Substitutions in a minibinder against an HTH cro/C1-type domain-containing protein

A tryptophan on a β-strand is the most distinctive residue of this site on the target, an HTH cro/C1-type domain-containing protein. The site also takes in neighbouring hydrophobic side chains, several loops and a helix bearing tyrosine and arginine.

Target sequence: MSETISPFDAGQTDNRKQLGAFLRARRESLDPNRLGLPRMRQRRTPGLRREEVAQLADVGITWYTWLEQGRAIQASAKTLSAIAHALQCNEAETHHLFRLAGQSLPAGARHDGCEKLSPYGQRLLDQLDPLPAIISNARFDILGFNRAYCLLMGVDLATLPPEDRNCIYLAFTHEQWRASQLDWDDIMPKMVALFRAQMAEHLGDPVWEQQLARYLSVSEDFRALWERHEVRSIDNNVKRFLHPQVGEMSLRQNNWWSAPRNGDRMLVYIPADEQSERRLQLLTGGAE

Starting 64-residue minibinder: GRRNPLTFKEIGGEKIVLLTVSLNNEDELKDSDYVAEKIIKAFRIMEKEDEKLKGLKIIIIYTN

Structure prediction before any mutation:
């Protein structure tokens, strides 16, 4: 036998197989058993089931199964976006998914960073009171915040221009914001390193470049940390805050994301000990 | 489209909120369960006040 497959045909088949493998890997990576979570009476199951992905993406289970198997079937950009959402794909993973499927990512997906919080996001933040909470994007812009968070930081974020509501900007330019964080010297190198890593996923994006230029222009401390090029691990989710009225509070971070996982997150602070809980209650007026 | 971490999507006529929380240790599990209960309660309150959320399904995935 001497018949050979066309290089173009082999390339298309390879892309379909890679897409199927990617989908399966992402689906299996969401496995609660692999995450060490099922201590309840619920069954241990491998990740998301194909039928759950199919339901979330509004496609037939047979069709989705064929997609995972690498069959020659067509997926619309809308369907691919829904699948990426169901699989918790970040921006880079979503780009990879679209590329393997031979589709162009809709232009709005990269430049439509959320500048405005949905009404439901703000309602959720308000309901978390007295727990301090914010919603932020990958650039550390504060998209939403609750009363308890403003009390914790000693800054009424609503009085600031929207372009200044940013965790990095405030940490380097706002004296009270900086002073409220006892571990500033340890935290800020980690945040600068994280910003650098996230910016690398957005090379050539003028919004990211402009934001970096702003930080460099307004803070010698930021420039010094940026020029160190450090890589630091984040091992501890406890942050210490100093409030002039109630004193020191140790609060644990609890981070939540919606799908796709694109760096937008809700951060909730939880008192780490009884003294911190009492001080937070004094601060927020929930001392009953 | 506009995306943020706490919007819902309508899929197949069902309204779904899909949330992910990171877990690195047992203490984070307790924190995450505590916050999850508050999030569910908050969405149930919103569901009662907003017809657009009627029948909302909430899926929470714990991940490393």
């Amino acid at each position: 036998m001497s018949e050979t497959i066309s290089p173009f045909d082999a390339g298309q088949t390879d892309n379909r197989k890679q897409l199927g493998a990617f989908l399966r890997a992402r689906r299996e990576s969401l496995d609660p058993n692999r995450l060490g979570l099922p201590r309840m009476r619920q069954r241990r199951t491998p990740g998301l089931r194909r039928e759950e992905v199919a339901q979330l993406a509004d496609v037939g289970i047979t069709w989705y199964t064929w997609l995972e198997q690498g069959r020659a079937i067509q997926a619309s950009a809308k369907t691919l976006s829904a699948i990426a959402h169901a699989l918790q794909c970040n921006e880079a993973e979503t780009h990879h998914l679209f590329r393997l499927a031979g589709q162009s990512l809709p232009a709005g997906a990269r430049h439509d960073g959320c500048e405005k919080l949905s009404p439901y996001g703000q309602r959720l933040l308000d309901q978390l009171d007295p727990l301090p909470a914010i919603i932020s994007n990958a650039r550390f812009d504060i998209l939403g915040f609750n009363r308890a968070y403003c009390l914790l930081m000693g800054v009424d974020l609503a009085t600031l221009p929207p372009e200044d509501r940013n965790c990095i900007y405030l940490a380097f330019t706002h004296e009270q914001w900086r002073a409220s964080q006892l571990d500033w010297d340890d935290i800020m190198p980690k945040m600068v390193a994280l910003f650098r890593a996230q910016m690398a996923e957005h090379l050539g994006d003028p919004v990211w470049e402009q934001q970096l230029a702003r930080y460099l222009s307004v803070s010698e401390d930021f420039r010094a940390l940026w020029e160190r090029h450090e890589v630091r691990s984040i091992d501890n989710n406890v942050k210490r805050f100093l409030h002039p009225q109630v004193g020191e509070m140790s609060l644990r971070q609890n981070n939540w994301w919606s799908a796709p996982r694109n760096g937008d997150r809700m951060l909730v602070y939880i008192p780490a000990d009884e003294q911190s809980e009492r001080r937070l209650q004094l601060l927020t007026g929930g001392a009953e | 489209g506009r995306r943020n971490p706490l919007t819902f999507k309508e899929i197949g006529g069902e309204k779904i909120v899909l949330l992910t929380v990171s877990l690195n240790n047992e203490d984070e599990l307790k924190d995450s369960d505590y916050v999850a209960e508050k999030i569910i309660k908050a969405f149930r309150i919103m569901e009662k006040e907003d017809e657009k959320l009627k029948g909302l399904k909430i899926i929470i995935i714990y991940t490393n």

All structures and binding outcomes here were predicted by computer, and none was measured. A script chose each round's substitutions and applied them to the running best, and they were carried forward only if they improved on it.

Round 1 changed binder Ile45 to Phe in the helix and Ile59 to Val in the third strand. Ile45 had grazed target Arg123 and Gln127, and Ile59 had grazed target Leu56. With both in place, the binder was predicted to match the running best. Phe45 rested on target Gln127 and Val59 on target Leu35, but some helix packing was lost, perhaps cancelling any gain.

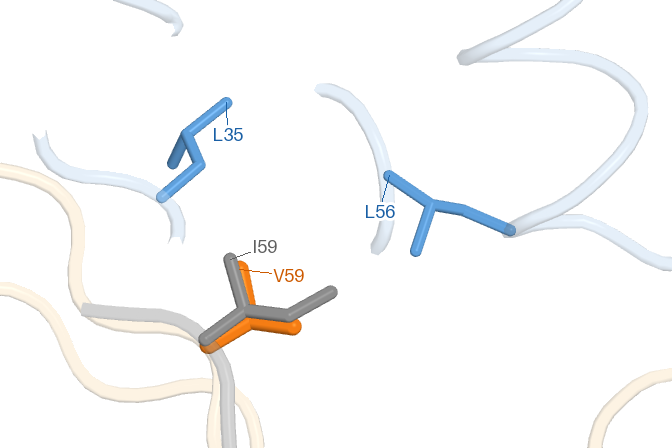
Binder Ile59 to Val, with the old side chain gray, the new one orange, and target Leu35 and Leu56 blue. Each close-up shows one of several predicted models, with close polar atoms joined by dashes; the discussion ignores those that don't recur across predictions.

Round 2 changed binder Arg3 to Lys, Ile11 to Leu and Val35 to Gly. Arg3, in the opening loop, had made only glancing contact. Ile11, in the first strand, had lain against target Leu56 and Asp58, and helical Val35 against target Trp256, Val268 and Ile270. In the model, these substitutions appeared to leave the binder worse at binding. The pose shifted, and all three new residues only skimmed the target. Gly35 was the likeliest culprit, since glycine strips away hydrophobic packing and tends to loosen a helix.

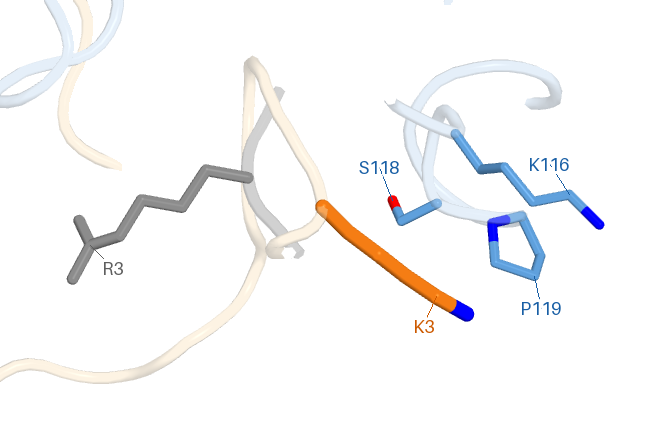
Binder Arg3 to Lys near target Lys116, Ser118 and Pro119, with the old binder overlaid on the new pose.

Round 3 changed binder Asp31 to Ala and Asp50 to Met. From the helix, Asp31 had formed a salt bridge with target Arg252 and touched Ile270, while Asp50, in the following loop, had hydrogen-bonded to target Tyr120. According to the model, the pair likely had no effect on binding. Ala31 scarcely reached the target, and Met50 still leaned on Tyr120, suggesting that neither polar interaction was essential here.

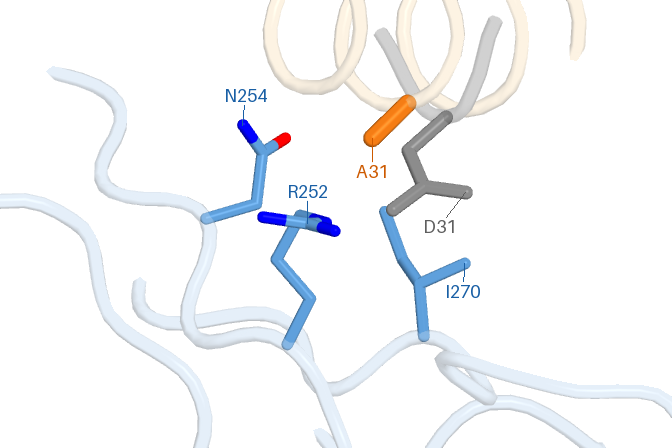
Binder Asp31 to Ala beside target Arg252, Asn254 and Ile270.

Round 4 changed binder Val21 to Thr in the second strand and Glu49 to Met in the helix. Val21 had rested on target Trp256, and Glu49 had formed a salt bridge with target Arg123. What followed was better predicted binding, and this became the running best. Thr21 kept the tryptophan contact and added a hydrogen bond to the backbone of target Asn255, whereas Met49 found no lasting partner. Threonine offers valine's shape with a hydroxyl, which plausibly explained the gain, though neither substitution was tested alone.

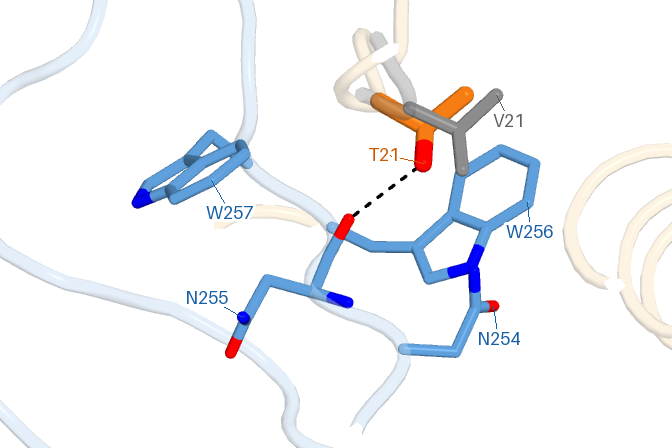
Binder Val21 to Thr alongside target Asn254 through Trp257.

Round 5 changed binder Tyr34 to Phe and Asp50 to Asn. Helical Tyr34 had touched target Leu131, and Asp50 by now engaged both Tyr120 and Arg123 of the target. With these in place, the binder was predicted to fall far short of the running best. No reliable pose emerged, so contacts could not explain the drop. With binder Glu49 already gone, neutralising Asp50 may have left target Arg123 without an acidic partner.

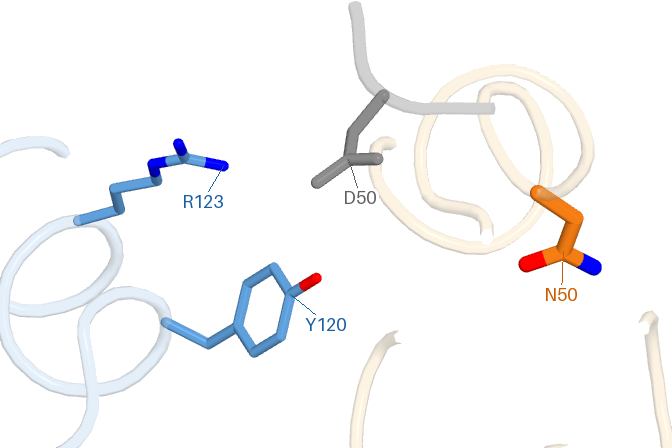
Binder Asp50 to Asn, overlaid on the earlier pose, near target Tyr120 and Arg123.

Round 6 changed Val35 to Ser and Glu37 to Phe in the binder's helix. Val35 had nestled among target Trp256, Val268 and Ile270, while Glu37 had no persistent contact. In the model, the binder appeared far worse at binding. In a shifted pose, Ser35 hydrogen-bonded to target Trp256 and touched Asn254 and Ile270, but no longer packed against Val268. Phe37 stayed off the interface. Together with the glycine result, this suggested that the patch preferred a hydrophobic side chain at binder position 35.

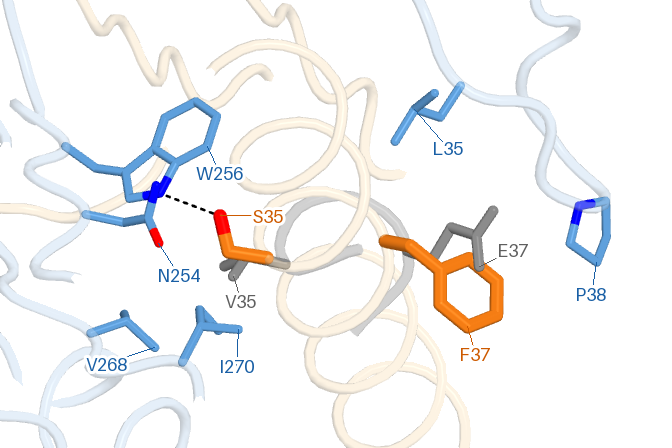
Binder Val35 to Ser and Glu37 to Phe, with target residues including Trp256, Val268 and Ile270.

Round 7 changed binder Ile11 to Leu and Glu37 to Asp. Ile11 had touched target Leu56, and Glu37 had lacked a partner. The model indicated that binding was likely unaffected. The pose moved, Leu11 only brushed target Leu56 through Asp58, and Asp37 remained unengaged. This tolerance made Leu11 an unlikely cause of the loss in round 2.

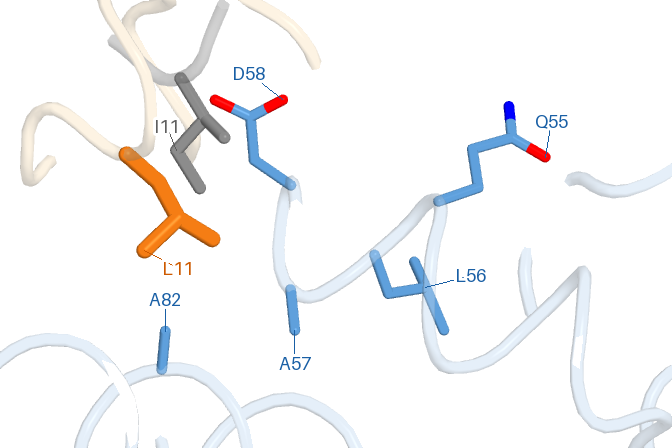
Binder Ile11 to Leu near target Gln55 through Asp58.

Round 8 changed binder Leu19 to Val and Ile60 to Lys, in the second and third strands. Both had packed against target Trp256, with Leu19 also reaching Ser258 and Ile60 bonding backbone to backbone with Asn33. The predicted consequence was weaker binding. As the binder shifted, Val19 kept the tryptophan contact, while Lys60 lost it and paired with the backbone of target Leu35. Thinner hydrophobic cover around Trp256 was a plausible cause.

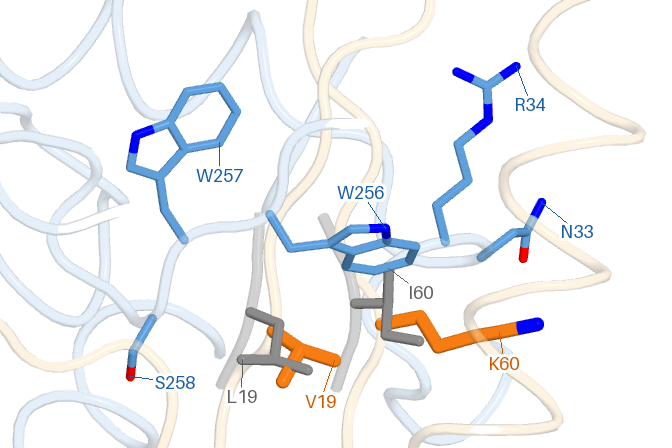
Binder Ile60 to Lys and Leu19 to Val, with target Asn33, Arg34 and Trp256 through Ser258.

Round 9 changed binder Leu6 to Val, Thr20 to Phe and Ala36 to Leu. Leu6, in the first strand, had contacted target Leu124, Ile135 and Met266. Thr20, in the second, had touched target Gln88 and paired with the Trp257 backbone, and helical Ala36 had sat against target Trp256. So altered, the binder was predicted to underperform the running best. The pose shifted, with Phe20 lying along target Trp257 through Pro260 and Leu36 still on Trp256, but Val6 hardly reached Leu124. The packing lost by shortening Leu6 may have outweighed the additions.

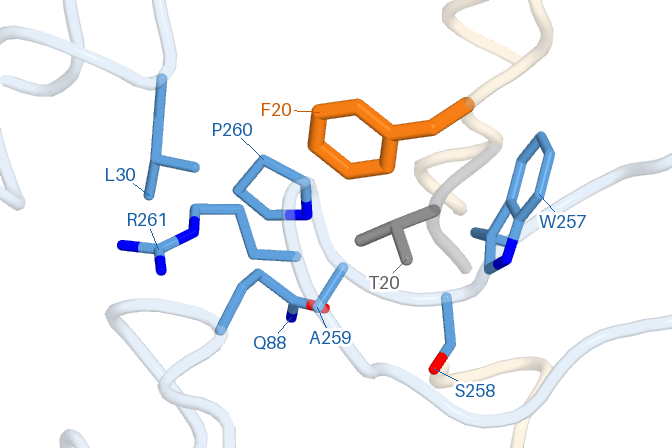
Binder Thr20 to Phe near target Gln88 and Trp257 through Arg261.

Round 10 changed binder Pro5 to Ile and Leu18 to Ser, in the first and second strands. Pro5 had touched target Ile135 and Ser258, and Leu18 had held target Ala259 through packing and backbone hydrogen bonding. In the model, the pair appeared to leave the binder better at binding, and it became the running best. Ile5 settled on target Ala259 and Pro260, and Ser18 disengaged. In the new pose, binder Asn4 replaced Thr20 as backbone partner of target Trp257. Removing proline, which lacks a backbone NH, may have helped the first strand take over that pairing.

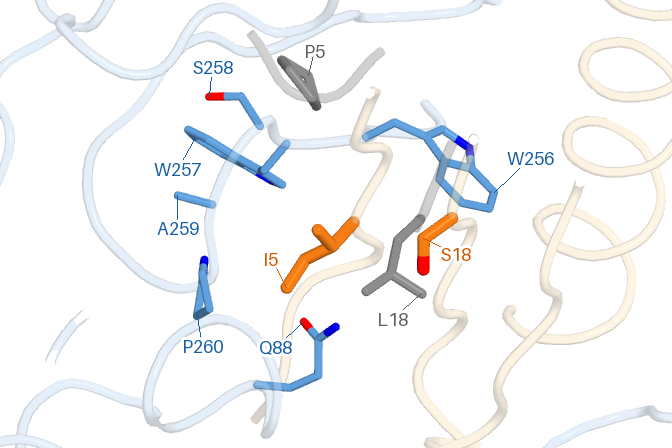
Binder Pro5 to Ile and Leu18 to Ser near target Trp256 through Pro260, with the old binder overlaid on the new pose.

Round 11 changed binder Arg3 to His, Asn4 to Asp and Asp27 to Glu. Arg3 had lain on target Trp257, Pro260 and Arg261 and hydrogen-bonded to that loop's backbone. Asn4 had engaged target Asn255 through Trp257, and helical Asp27 had no regular partner. By the model's account, these likely had no effect on binding. His3 and Glu27 held no contact, but Asp4 kept the backbone pairing with target Trp257. Binder Gly1 also paired with target Asn255, perhaps compensating for the arginine.

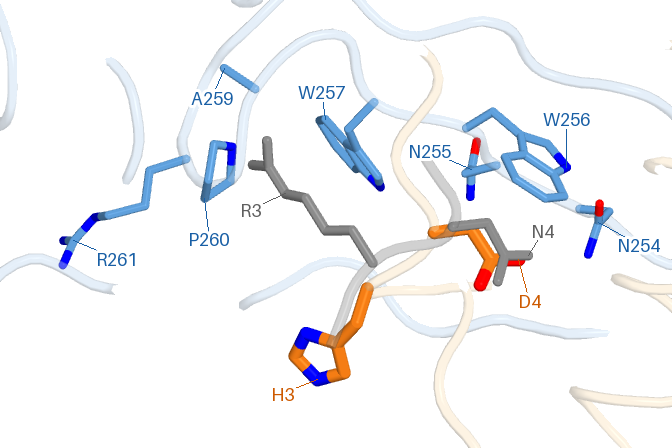
Binder Asn4 to Asp and Arg3 to His, with target residues including Trp256, Trp257 and Pro260.

Round 12 changed binder Lys15 to Arg and Ile60 to Leu. Lys15, in the second strand, had grazed target Tyr120, and Ile60 had touched target Asn33 and bonded to its backbone. No net change in predicted binding followed. Arg15 made no lasting contact, and Leu60 preserved both interactions, as might be expected of a similarly sized hydrophobic residue.

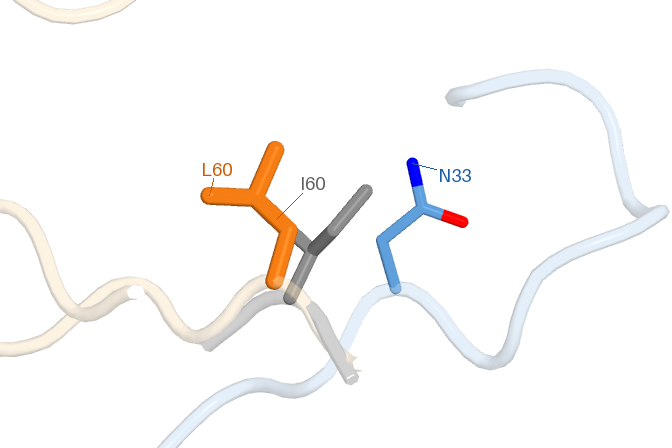
Binder Ile60 to Leu beside target Asn33.

Round 13 changed Glu28 to Ala and Tyr34 to Leu in the binder's helix. Glu28 had only brushed target Asn236, as Tyr34 had target Leu131 and Ile270. With both in place, the binder was predicted to equal the running best. Ala28 lost touch, while Leu34 packed against target Ile270. In this pose, binder position 34 apparently did not need an aromatic ring.

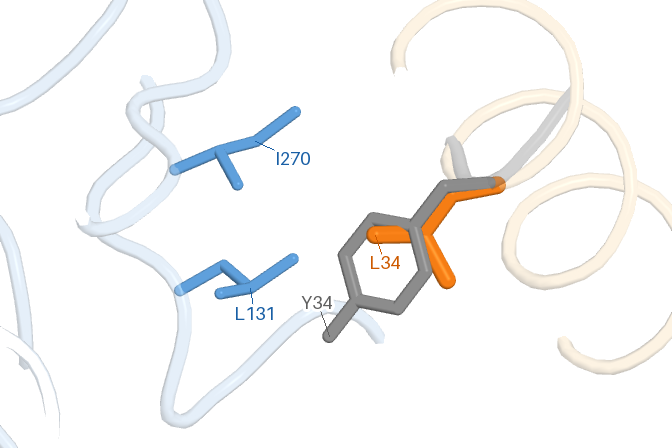
Binder Tyr34 to Leu near target Leu131 and Ile270.

Round 14 changed binder Arg3 to His, Glu28 to Leu and Thr63 to Glu. Arg3 had gripped the target loop around Pro260, and Glu28 had skimmed target Asn236. Thr63, in the third strand, had hydrogen-bonded to target Arg26 and touched Leu30. In the model, the binder appeared better at binding, and it became the running best. The pose shifted, and Glu63 formed a salt bridge with target Arg34 despite the like charge of target Asp31 nearby. His3 and Leu28 made only light contact, while binder Arg2 took over the loop. The salt bridge and the repositioned arginine probably helped, but no single substitution could be credited.

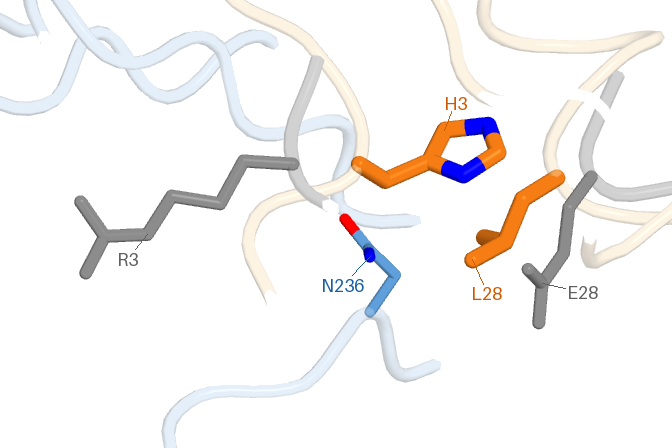
Binder Arg3 to His and Glu28 to Leu, showing target Asn236, with the old binder overlaid on the new pose.

Round 15 changed binder Thr20 to Val, Met46 to Ile and Glu63 to Thr. Thr20 had grazed target Asn33, Arg34 and Trp256, helical Met46 had rested on target Arg123 and Leu124, and Glu63 had paired with Arg34. From what the model said, these likely diminished binding greatly. The binder moved, with Val20 bonding to the target Trp257 backbone and Ile46 touching target Tyr120 and Arg123. Thr63 made little contact, and binder Arg2 lost its hold on target Arg34, Trp257 and Ala259. Losing the salt bridge may have undone the previous arrangement, although the other substitutions could have contributed.

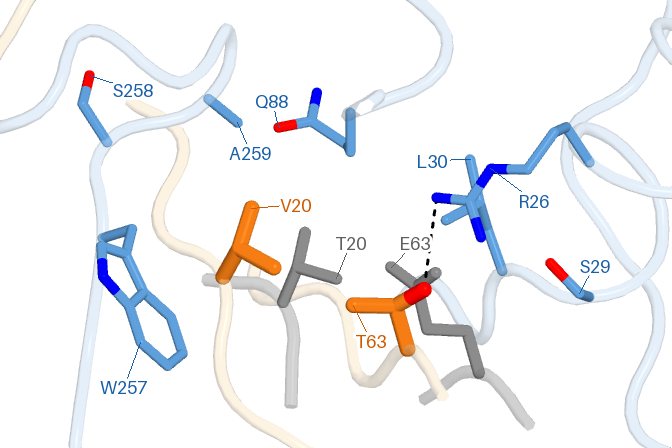
Binder Thr20 to Val and Glu63 to Thr near target Arg26, Leu30, Gln88 and Trp257, with the old binder overlaid on the new pose.

Round 16 changed binder Leu19 to Arg and Leu53 to Phe. Leu19 had lain against target Trp256, and Leu53, in the loop after the helix, against target Tyr120. What followed was a large loss of predicted binding. In an altered pose, Phe53 touched target Tyr120 and Arg123, Arg19 found no stable contact, and binder Arg2 lost hydrogen bonds. Replacing a hydrophobic neighbour of Trp256 with a charged one seemed the likelier cause, consistent with round 8.

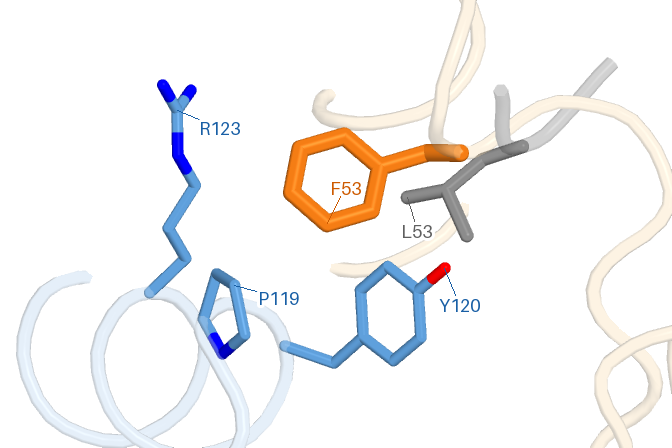
Binder Leu53 to Phe near target Pro119, Tyr120 and Arg123, with the old binder overlaid on the new pose.

The best design overall came from round 14, carrying Arg3 to His, Pro5 to Ile, Leu18 to Ser, Val21 to Thr, Glu28 to Leu, Glu49 to Met and Thr63 to Glu. Its interface was modelled with confidence, and its predicted binding was far better than that of the starting design.

Final sequence: GRHNILTFKEIGGEKIVSLTTSLNNEDLLKDSDYVAEKIIKAFRIMEKMDEKLKGLKIIIIYEN

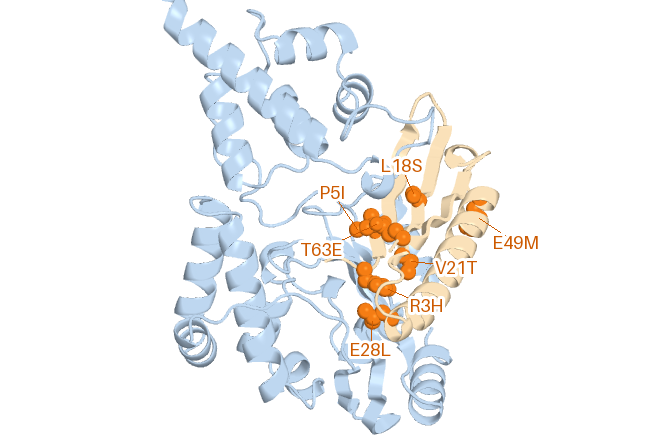
The final complex, with the target pale blue, the binder pale orange and side chains that differ from the start as orange spheres.

Above all, the predictions favored hydrophobic cover for target Trp256 and its neighbours, supplied by binder Leu6, Leu19, Val35, Ala36 and Ile39. They also favored a first strand without proline at position 5, pairing with the target Trp257 backbone, along with binder Arg2 on the adjoining loop and an acid at binder position 63 facing target Arg34. Binder Phe8, Phe43, Met46 and Leu53 provided nonpolar contact along the target helix from Tyr120 to Leu124, with binder Asp50 balancing target Arg123. Binder positions 11, 15, 27 and 28 appeared more forgiving. Although substitutions always came in groups, the predictions argued against glycine or serine at binder position 35, shortening Leu6, shortening or charging Leu19, and giving up the acid at 63 or both acids at 49 and 50.